Nanobody recognition of an Agathobacter plasmid stabilization system protein

Target sequence: MKYNVDISPDAKKELNNYISGAMEFGSESVSKILDAFDECICILETTPNAGFDKLKYIPAKYKVIHLWKHYWMIFQIYEDEHCVKIDYVIDDRQNYGRFVH

Starting nanobody: EVQLVESGGGQVETGGSLRLSCQASGSTSSILLMAWFRQRPGKEREFVATIFDDGDLTTYGSSVKGRFTISRDNAKSTVYLQMNSLKPEDTAVYYCYAQVRSRKSWGQGTQVTVSS

Here is the predicted structure of the unmutated complex.
């Protein structure tokens, strides 16, 4: 049975901002981000426990999955609801520890 | 699965306006975002606009920002592209796109021709 994957309002806003930023480097970057996002959702629906906690300053309750280039998705698994919630989409070049809590 | 049907394409003079529609059917409650892309003659498919399911989060390609407006009617599962101040370089096949949680979907495209 697949996990239900939800994306928080903060994560949507962050993803939208990164789509907007990527257009400065070409329209194909938007397609690549969207394709990568789809691939991440497929993974989170099926094997969310394969997620990684490689990033510094991320609270232990979170898992991370690489999205595209410097962008990562930060998520939690709610096993009793069979749900994965993507809480943030971050750029690993920025001070994301300040707002990931 | 989601199916996408575009409409509203056609021919218009420079400075004119067109409104494209894309109606989604099937498992539409799982749609996260919808978008428009276009393919100009001899060019790669390029991004035009996105809109997330809440309707407030939108992004536009730099060449259309200020002239095009994406909007959606969730009750009809339809996204719109209002195209104003059209230029000959806007001539393209316009494709609707939907990101459903586990799969992406494309429409078959609608031709927009802007004459001098």
């Amino acid at each position: 049975m697949k996990y239900n994957v939800d994306i928080s309002p903060d994560a949507k806003k962050e993803l939208n901002n990164y789509i907007s930023g990527a257009m400065e480097f070409g329209s194909e970057s938007v397609s690549k981000i969207l394709d990568a996002f789809d691939e991440c959702i497929c993974i989170l629906e099926t094997t969310p426990n394969a997620g990684f906690d490689k990033l510094k300053y991320i609270p232990a309750k979170y898992k991370v999955i690489h999205l595209w280039k410097h962008y990562w998705m930060i998520f939690q698994i709610y096993e009793d609801e069979h749900c994965v919630k993507i809480d943030y989409v971050i750029d690993d070049r920025q001070n994301y520890g300040r707002f990931v809590h | 699965e989601v199916q996408l049907v575009e409409s509203g394409g056609g021919q218009v003079e420079t400075g004119g306006s067109l409104r494209l529609s894309c109606q989604a059917s099937g498992s539409t409650s799982s749609i996260l975002l919808m978008a428009w892309f276009r393919q100009r003659p001899g060019k790669e498919r390029e991004f035009v606009a996105t809109i997330f399911d809440d309707g407030d989060l939108t992004t536009y390609g730099s060449s259309v920002k200020g002239r095009f407006t994406i909007s959606r009617d969730n009750a009809k599962s339809t996204v719109y592209l209002q195209m104003n101040s059209l230029k000959p370089e806007d001539t393209a096949v316009y494709y609707c796109y939907a990101q459903v949680r586990s799969r992406k979907s494309w429409g078959q495209g609608t031709q927009v021709t802007v004459s001098s």

The site on this plasmid stabilization system protein comprised the target's strand residues 4–7 and helical stretches between Lys12 and Glu45. Initially, the binder's CDR2 lay against target residues 12–20, its framework touched Met23, Ser27, Val30 and Leu34, and CDR1 and CDR3 met around target Phe37. Numbering is sequential along each chain rather than by an antibody scheme, and all replacements are in the binder. Structures and outcomes alike were computed predictions for the interface, not measurements.

Round 1. F52W/D53E/L57I/S102R was predicted to bind worse than the starting design, which remained the incumbent. Phe52 had rested on target Lys12, Leu15, Asn16 and Ile19; in a shifted pose, tryptophan exchanged the last two for target Phe37. Glu53 lost the salt bridge to target Lys12, although binder Asp54 took it up. Ile57 kept leucine's partners.

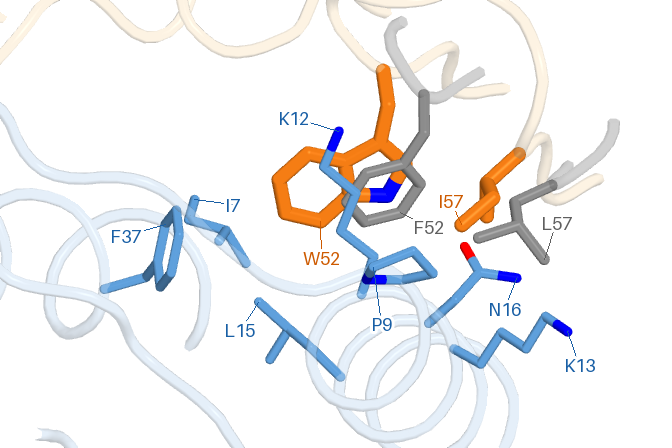
F52W and L57I near target Lys12, Lys13, Leu15 and Asn16, with old side chains gray, new ones orange and target residues blue. Here and below, any dashes link polar atoms that lie close in one sampled model; a bond that most other predictions lack is treated as absent in the text.

Round 2. With L32I/R101K, predicted binding improved, and the variant became the incumbent. CDR1 Ile32 kept contact with target Ile7 and Phe37 while releasing Lys12. In CDR3, Arg101 had only skimmed the target, whereas lysine donated a hydrogen bond to target Asn4. That bond may have helped, but the replacements were not tested separately.

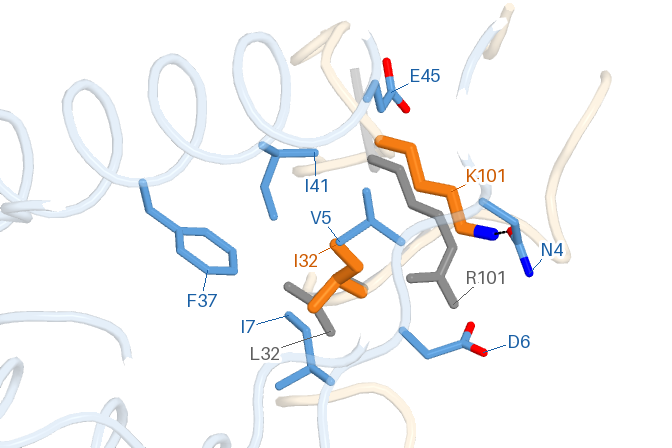
R101K and L32I beside target Asn4, Ile7 and Phe37.

Round 3. F52V/D53W/Y97L/Q99R sharply reduced predicted binding and was discarded. No reliable pose emerged, so the new contacts were unknown. The replacements removed the Phe52 ring, the salt bridge to target Lys12, the tyrosine on target Leu34 and the glutamine bonded to target Asp38.

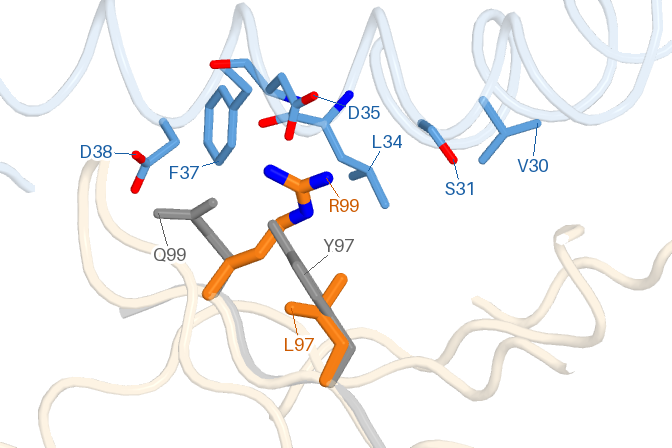
Q99R and Y97L, overlaid on the earlier pose, near target Leu34, Phe37 and Asp38.

Round 4. Predicted affinity fell with I32W/S102K, and the incumbent stood. Trp32 reached only the partners isoleucine already had. Ser102 had fitted against target Ile41 and Cys42 and hydrogen-bonded to Glu45; lysine merely leaned on Glu45, forming no salt bridge despite its opposite charge.

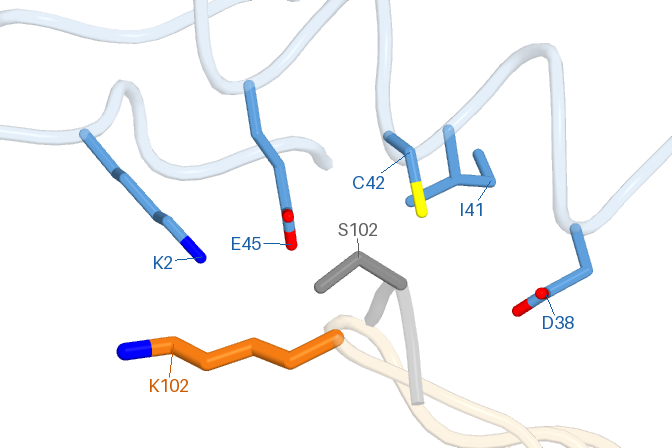
S102K beside target Ile41, Cys42 and Glu45.

Round 5. For F52V/D54S/T59S/S102A, predicted binding was much weaker, and nothing was kept. Val52 no longer reached target Leu15 or Ile19. Ser59 added hydrogen bonds but lost threonine's contacts with target Ile19 and Met23, while Ala102 had no hydroxyl for target Glu45. The extra polar bonds apparently could not offset the lost nonpolar packing.

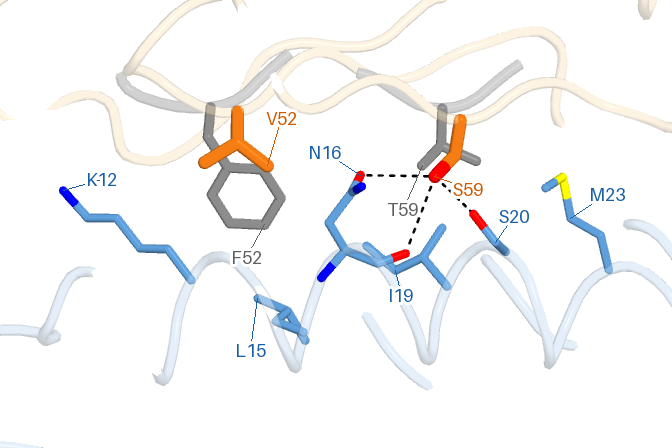
T59S and F52V along target Leu15, Asn16, Ile19 and Ser20.

Round 6. F52S alone was predicted to diminish binding greatly and was rejected. Of phenylalanine's four target partners, serine retained only Asn16, and the framework lost contacts with target Leu34 and Ser27. The ring probably covered a greasy patch that a small polar side chain left exposed.

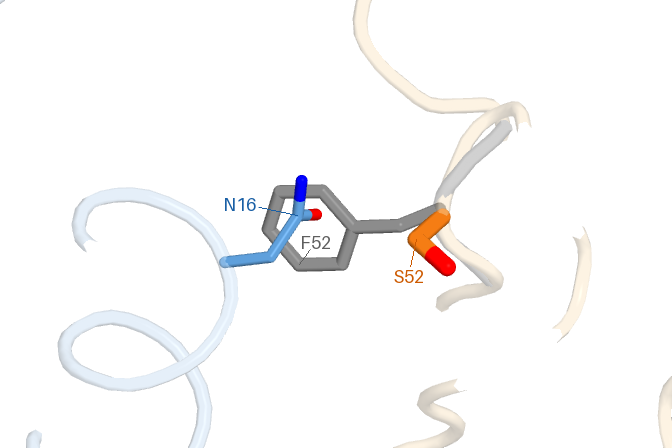
F52S beside target Asn16, with the old binder overlaid on the new pose.

Round 7. D54T left predicted binding essentially unchanged and was not adopted. Aspartate and threonine both only grazed target Lys12, suggesting that this CDR2 charge contributed little.

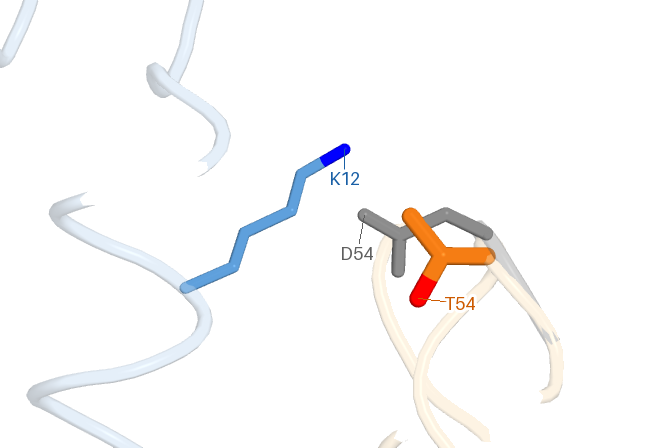
D54T near target Lys12.

Round 8. I32M/F52N/Y97V/K101I gave about the same predicted affinity, so the incumbent stayed. The pose shifted, Asn52 touched only target Asn16, and Val97 lost target Leu34. However, Met32 added target Lys12, and Ile101 traded the Asn4 bond for packing against target Val5, Ile7, Phe37 and Ile41. This new hydrophobic contact may have compensated for the missing rings.

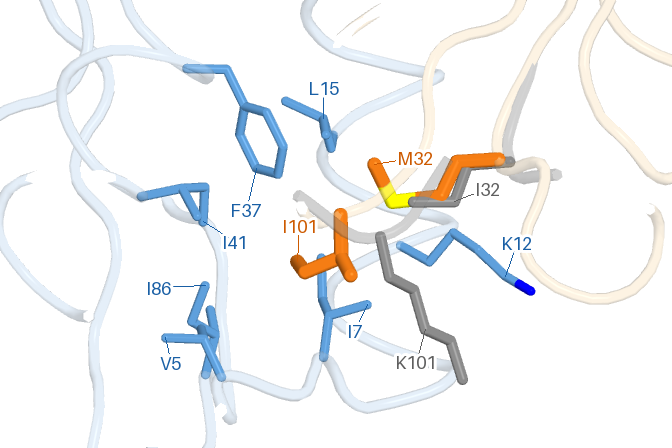
K101I and I32M near target Val5, Ile7, Phe37 and Ile41, with the old binder overlaid on the new pose.

Round 9. Y97M/Q99H/V100K/K101F was predicted to bind far worse and was dropped. Met97 scarcely reached target Leu34, His99 lost the hydrogen bond to target Asp38, and Lys100 found no steady partner. Phe101 gave up target Asn4 for Val5 and Ile7, covering less of that patch than isoleucine had.

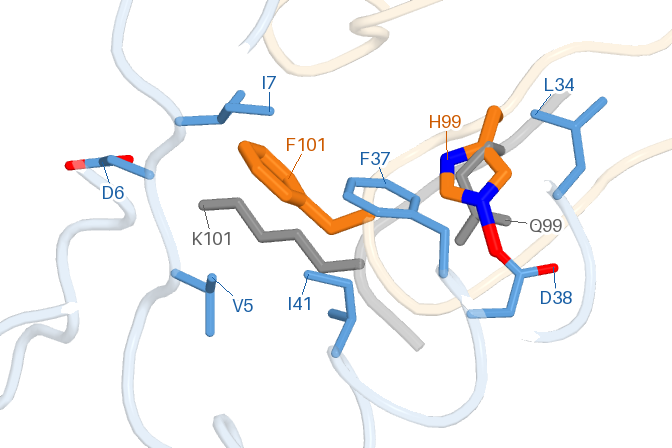
K101F and Q99H near target Val5, Ile7, Phe37 and Asp38.

Round 10. Predicted binding was reduced by D54N/S102R, leaving the incumbent in place. Asn54 made no lasting contact. Arg102 forfeited serine's packing and its bond to target Glu45, and brought a positive charge near target Lys2, where repulsion was likely.

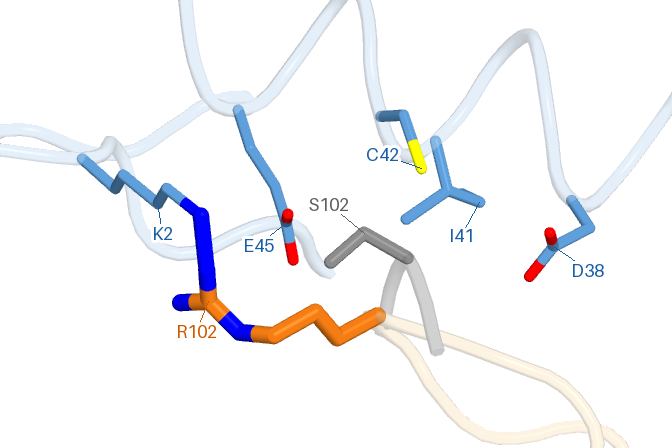
S102R near target Lys2 and Glu45.

Round 11. With T58L/Y97F/S102M/K104H, predicted affinity fell steeply, and the set was rejected. Residues 58 and 97 kept similar contacts. Met102 lay against target Lys2 and Glu45 without serine's hydrogen bond, and His104 lost lysine's salt bridge to target Asp35. Both polar losses were plausible contributors.

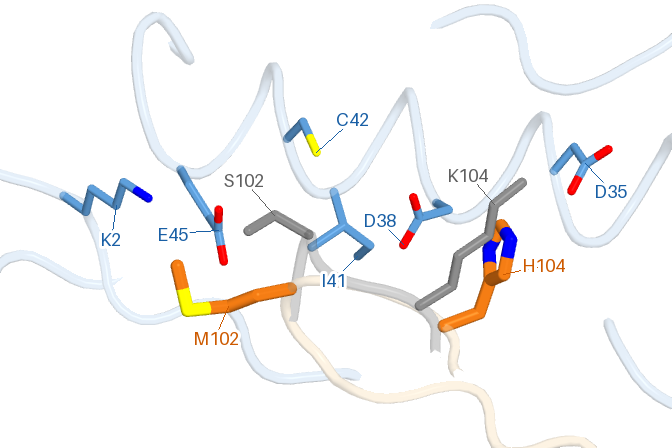
S102M and K104H near target Lys2, Asp35, Asp38 and Glu45.

Round 12. F52L weakened predicted binding and was not retained. Leucine touched target Lys12 and Asn16 but missed Leu15 and Ile19. Hydrophobicity alone seemed insufficient without the reach of the flat ring.

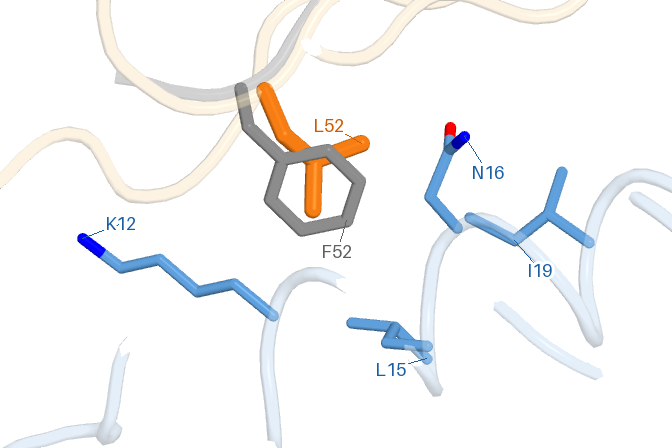
F52L facing target Lys12, Leu15, Asn16 and Ile19.

Round 13. R103G was predicted to boost binding and became the incumbent. Arg103, in CDR3, had sat close to the like-charged target Lys2; glycine only brushed target Asp38. Relief of repulsion probably explained the gain, which came despite the loss of binder Lys104's backbone bond to Asp38.

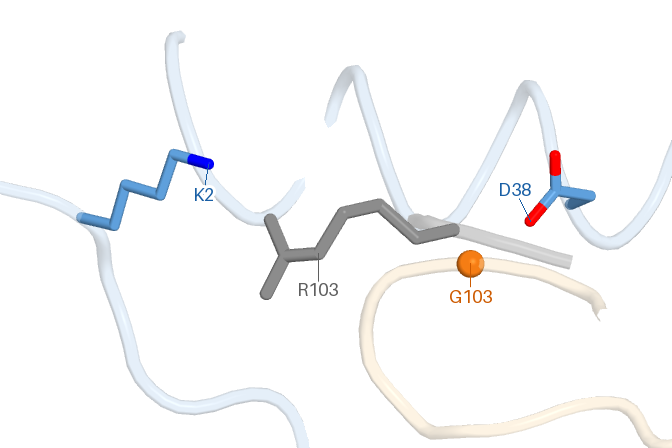
R103G near target Lys2 and Asp38.

Round 14. S102K/G103S produced much weaker predicted binding and was discarded. Both positions touched the target only lightly before and after, so the contacts did not explain the drop.

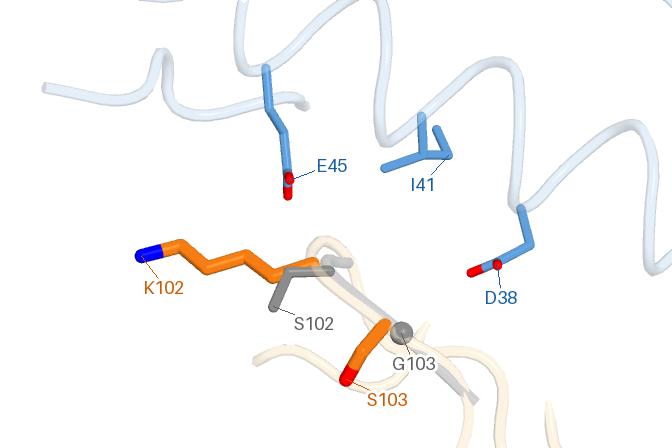
S102K and G103S near target Asp38, Ile41 and Glu45.

Round 15. Predicted affinity rose with D54T/Q99L/V100G/K104Q, and all four were carried forward. Leu99 gave up glutamine's bond to target Asp38 but bridged the nonpolar target Leu34 and Phe37. Gln104 exchanged a salt bridge for hydrogen bonds to both target Asp35 and Asp38, and binder Lys101 gained a bond to the backbone of target Val5. Thr54 surrendered a salt bridge that Asp54 had by then formed with target Lys12, while Gly100 made little contact. The sorting of greasy and polar groups onto matching surfaces may have helped, though no single replacement could be credited.

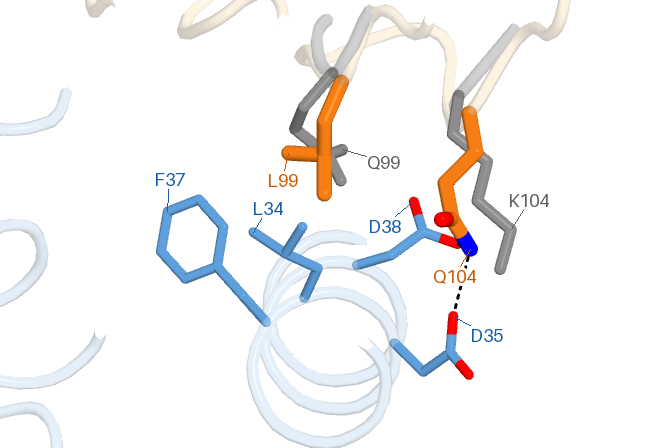
Q99L and K104Q against target Leu34, Asp35, Phe37 and Asp38.

Round 16. F52Y was predicted to bind worse, and phenylalanine stayed. Tyrosine hydrogen-bonded to the backbone of target Asn16 but lost target Leu15 and Ile19, and binder Thr59 also lost Ile19. The hydroxyl seemingly drew the ring away from its nonpolar seat.

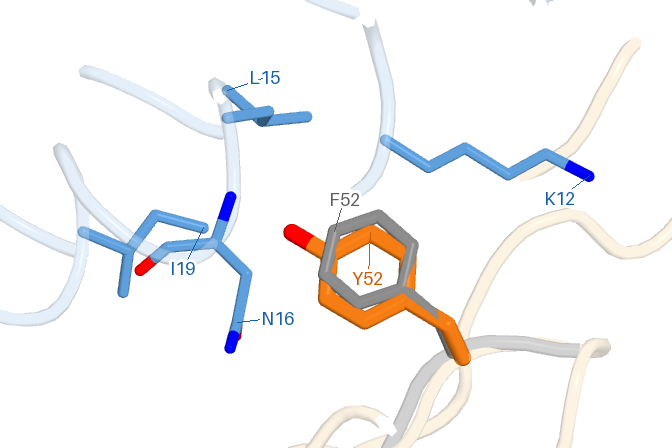
F52Y beside target Leu15, Asn16 and Ile19.

Round 17. Predicted binding dropped heavily with T59Y/G100E/K101Q/G103Q, which was rejected. The complex could not be modelled with confidence. The replacements removed Thr59, which had bonded to target Asn16, and Lys101, which had engaged target Asn4, Val5 and, through a salt bridge, Asp6. Glu100 also added negative charge where glycine had brushed target Asp38.

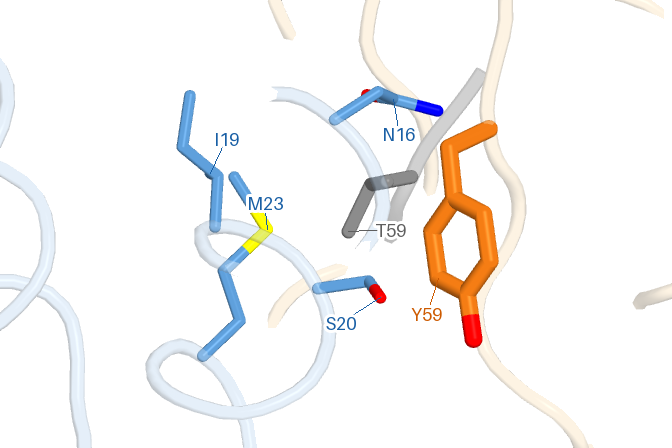
T59Y near target Asn16, Ile19, Ser20 and Met23.

Round 18. T59Y/K101Y greatly diminished predicted binding, and the incumbent held. Tyr59 touched only target Met23, and binder residues 57 through 59 all lost target Asn16. Tyr101 lay along target Val5, Asp6 and Ile7 without lysine's polar bonds. Bulk appeared a poor substitute for these specific interactions.

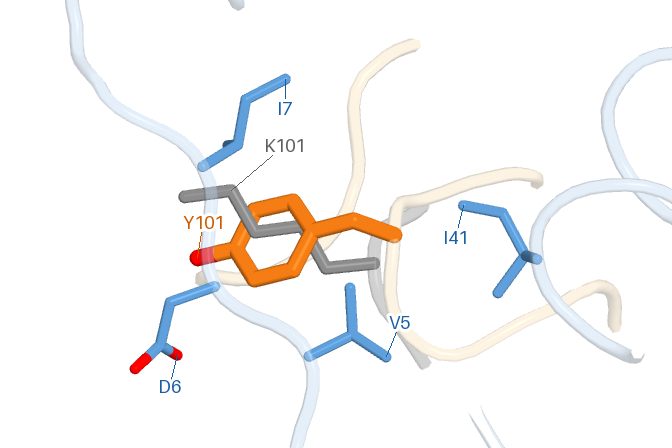
K101Y along target Val5, Asp6 and Ile7, with the old binder overlaid on the new pose.

The best design was that of round 15, carrying L32I/D54T/Q99L/V100G/R101K/R103G/K104Q. It was predicted to bind far better than the start, with a confidently modelled interface.

Final nanobody: EVQLVESGGGQVETGGSLRLSCQASGSTSSIILMAWFRQRPGKEREFVATIFDTGDLTTYGSSVKGRFTISRDNAKSTVYLQMNSLKPEDTAVYYCYALGKSGQSWGQGTQVTVSS

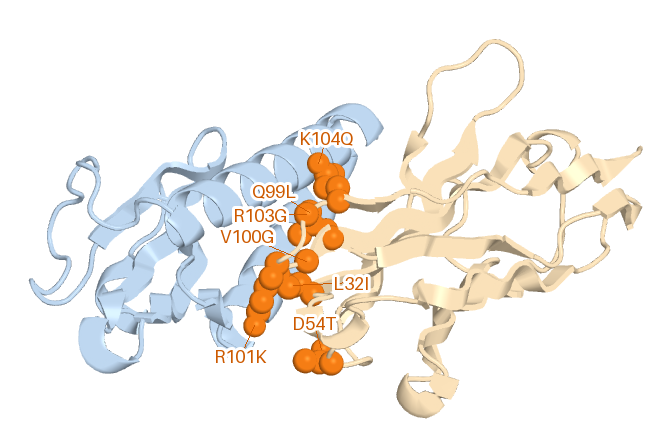
The final complex, with the target pale blue, the binder pale orange and side chains that differ from the start as orange spheres.

For this target, the predictions favored two nonpolar contact areas bordered by polar partners. In the first, binder Phe52 covered target Leu15 and Ile19, flanked by Asp53 pairing with target Lys12 and a compact Thr59 bonding to target Asn16. In the second, binder Ile32, Tyr97, Leu99 and framework Phe37 together covered target Ile7, Leu34 and Phe37. At the edges, the predictions favored Lys101 for target residues 4–6, Gln104 for target Asp35 and Asp38, and a small Ser102 followed by Gly103, although of these only the glycine was tested alone.

The predictions argued against positive charge near target Lys2 and against replacing Phe52, whose loss was tolerated only once, in a shifted pose with new hydrophobic packing elsewhere. Every combination that replaced Ser102 or Thr59, or placed an aromatic ring at 101, was also predicted to bind worse.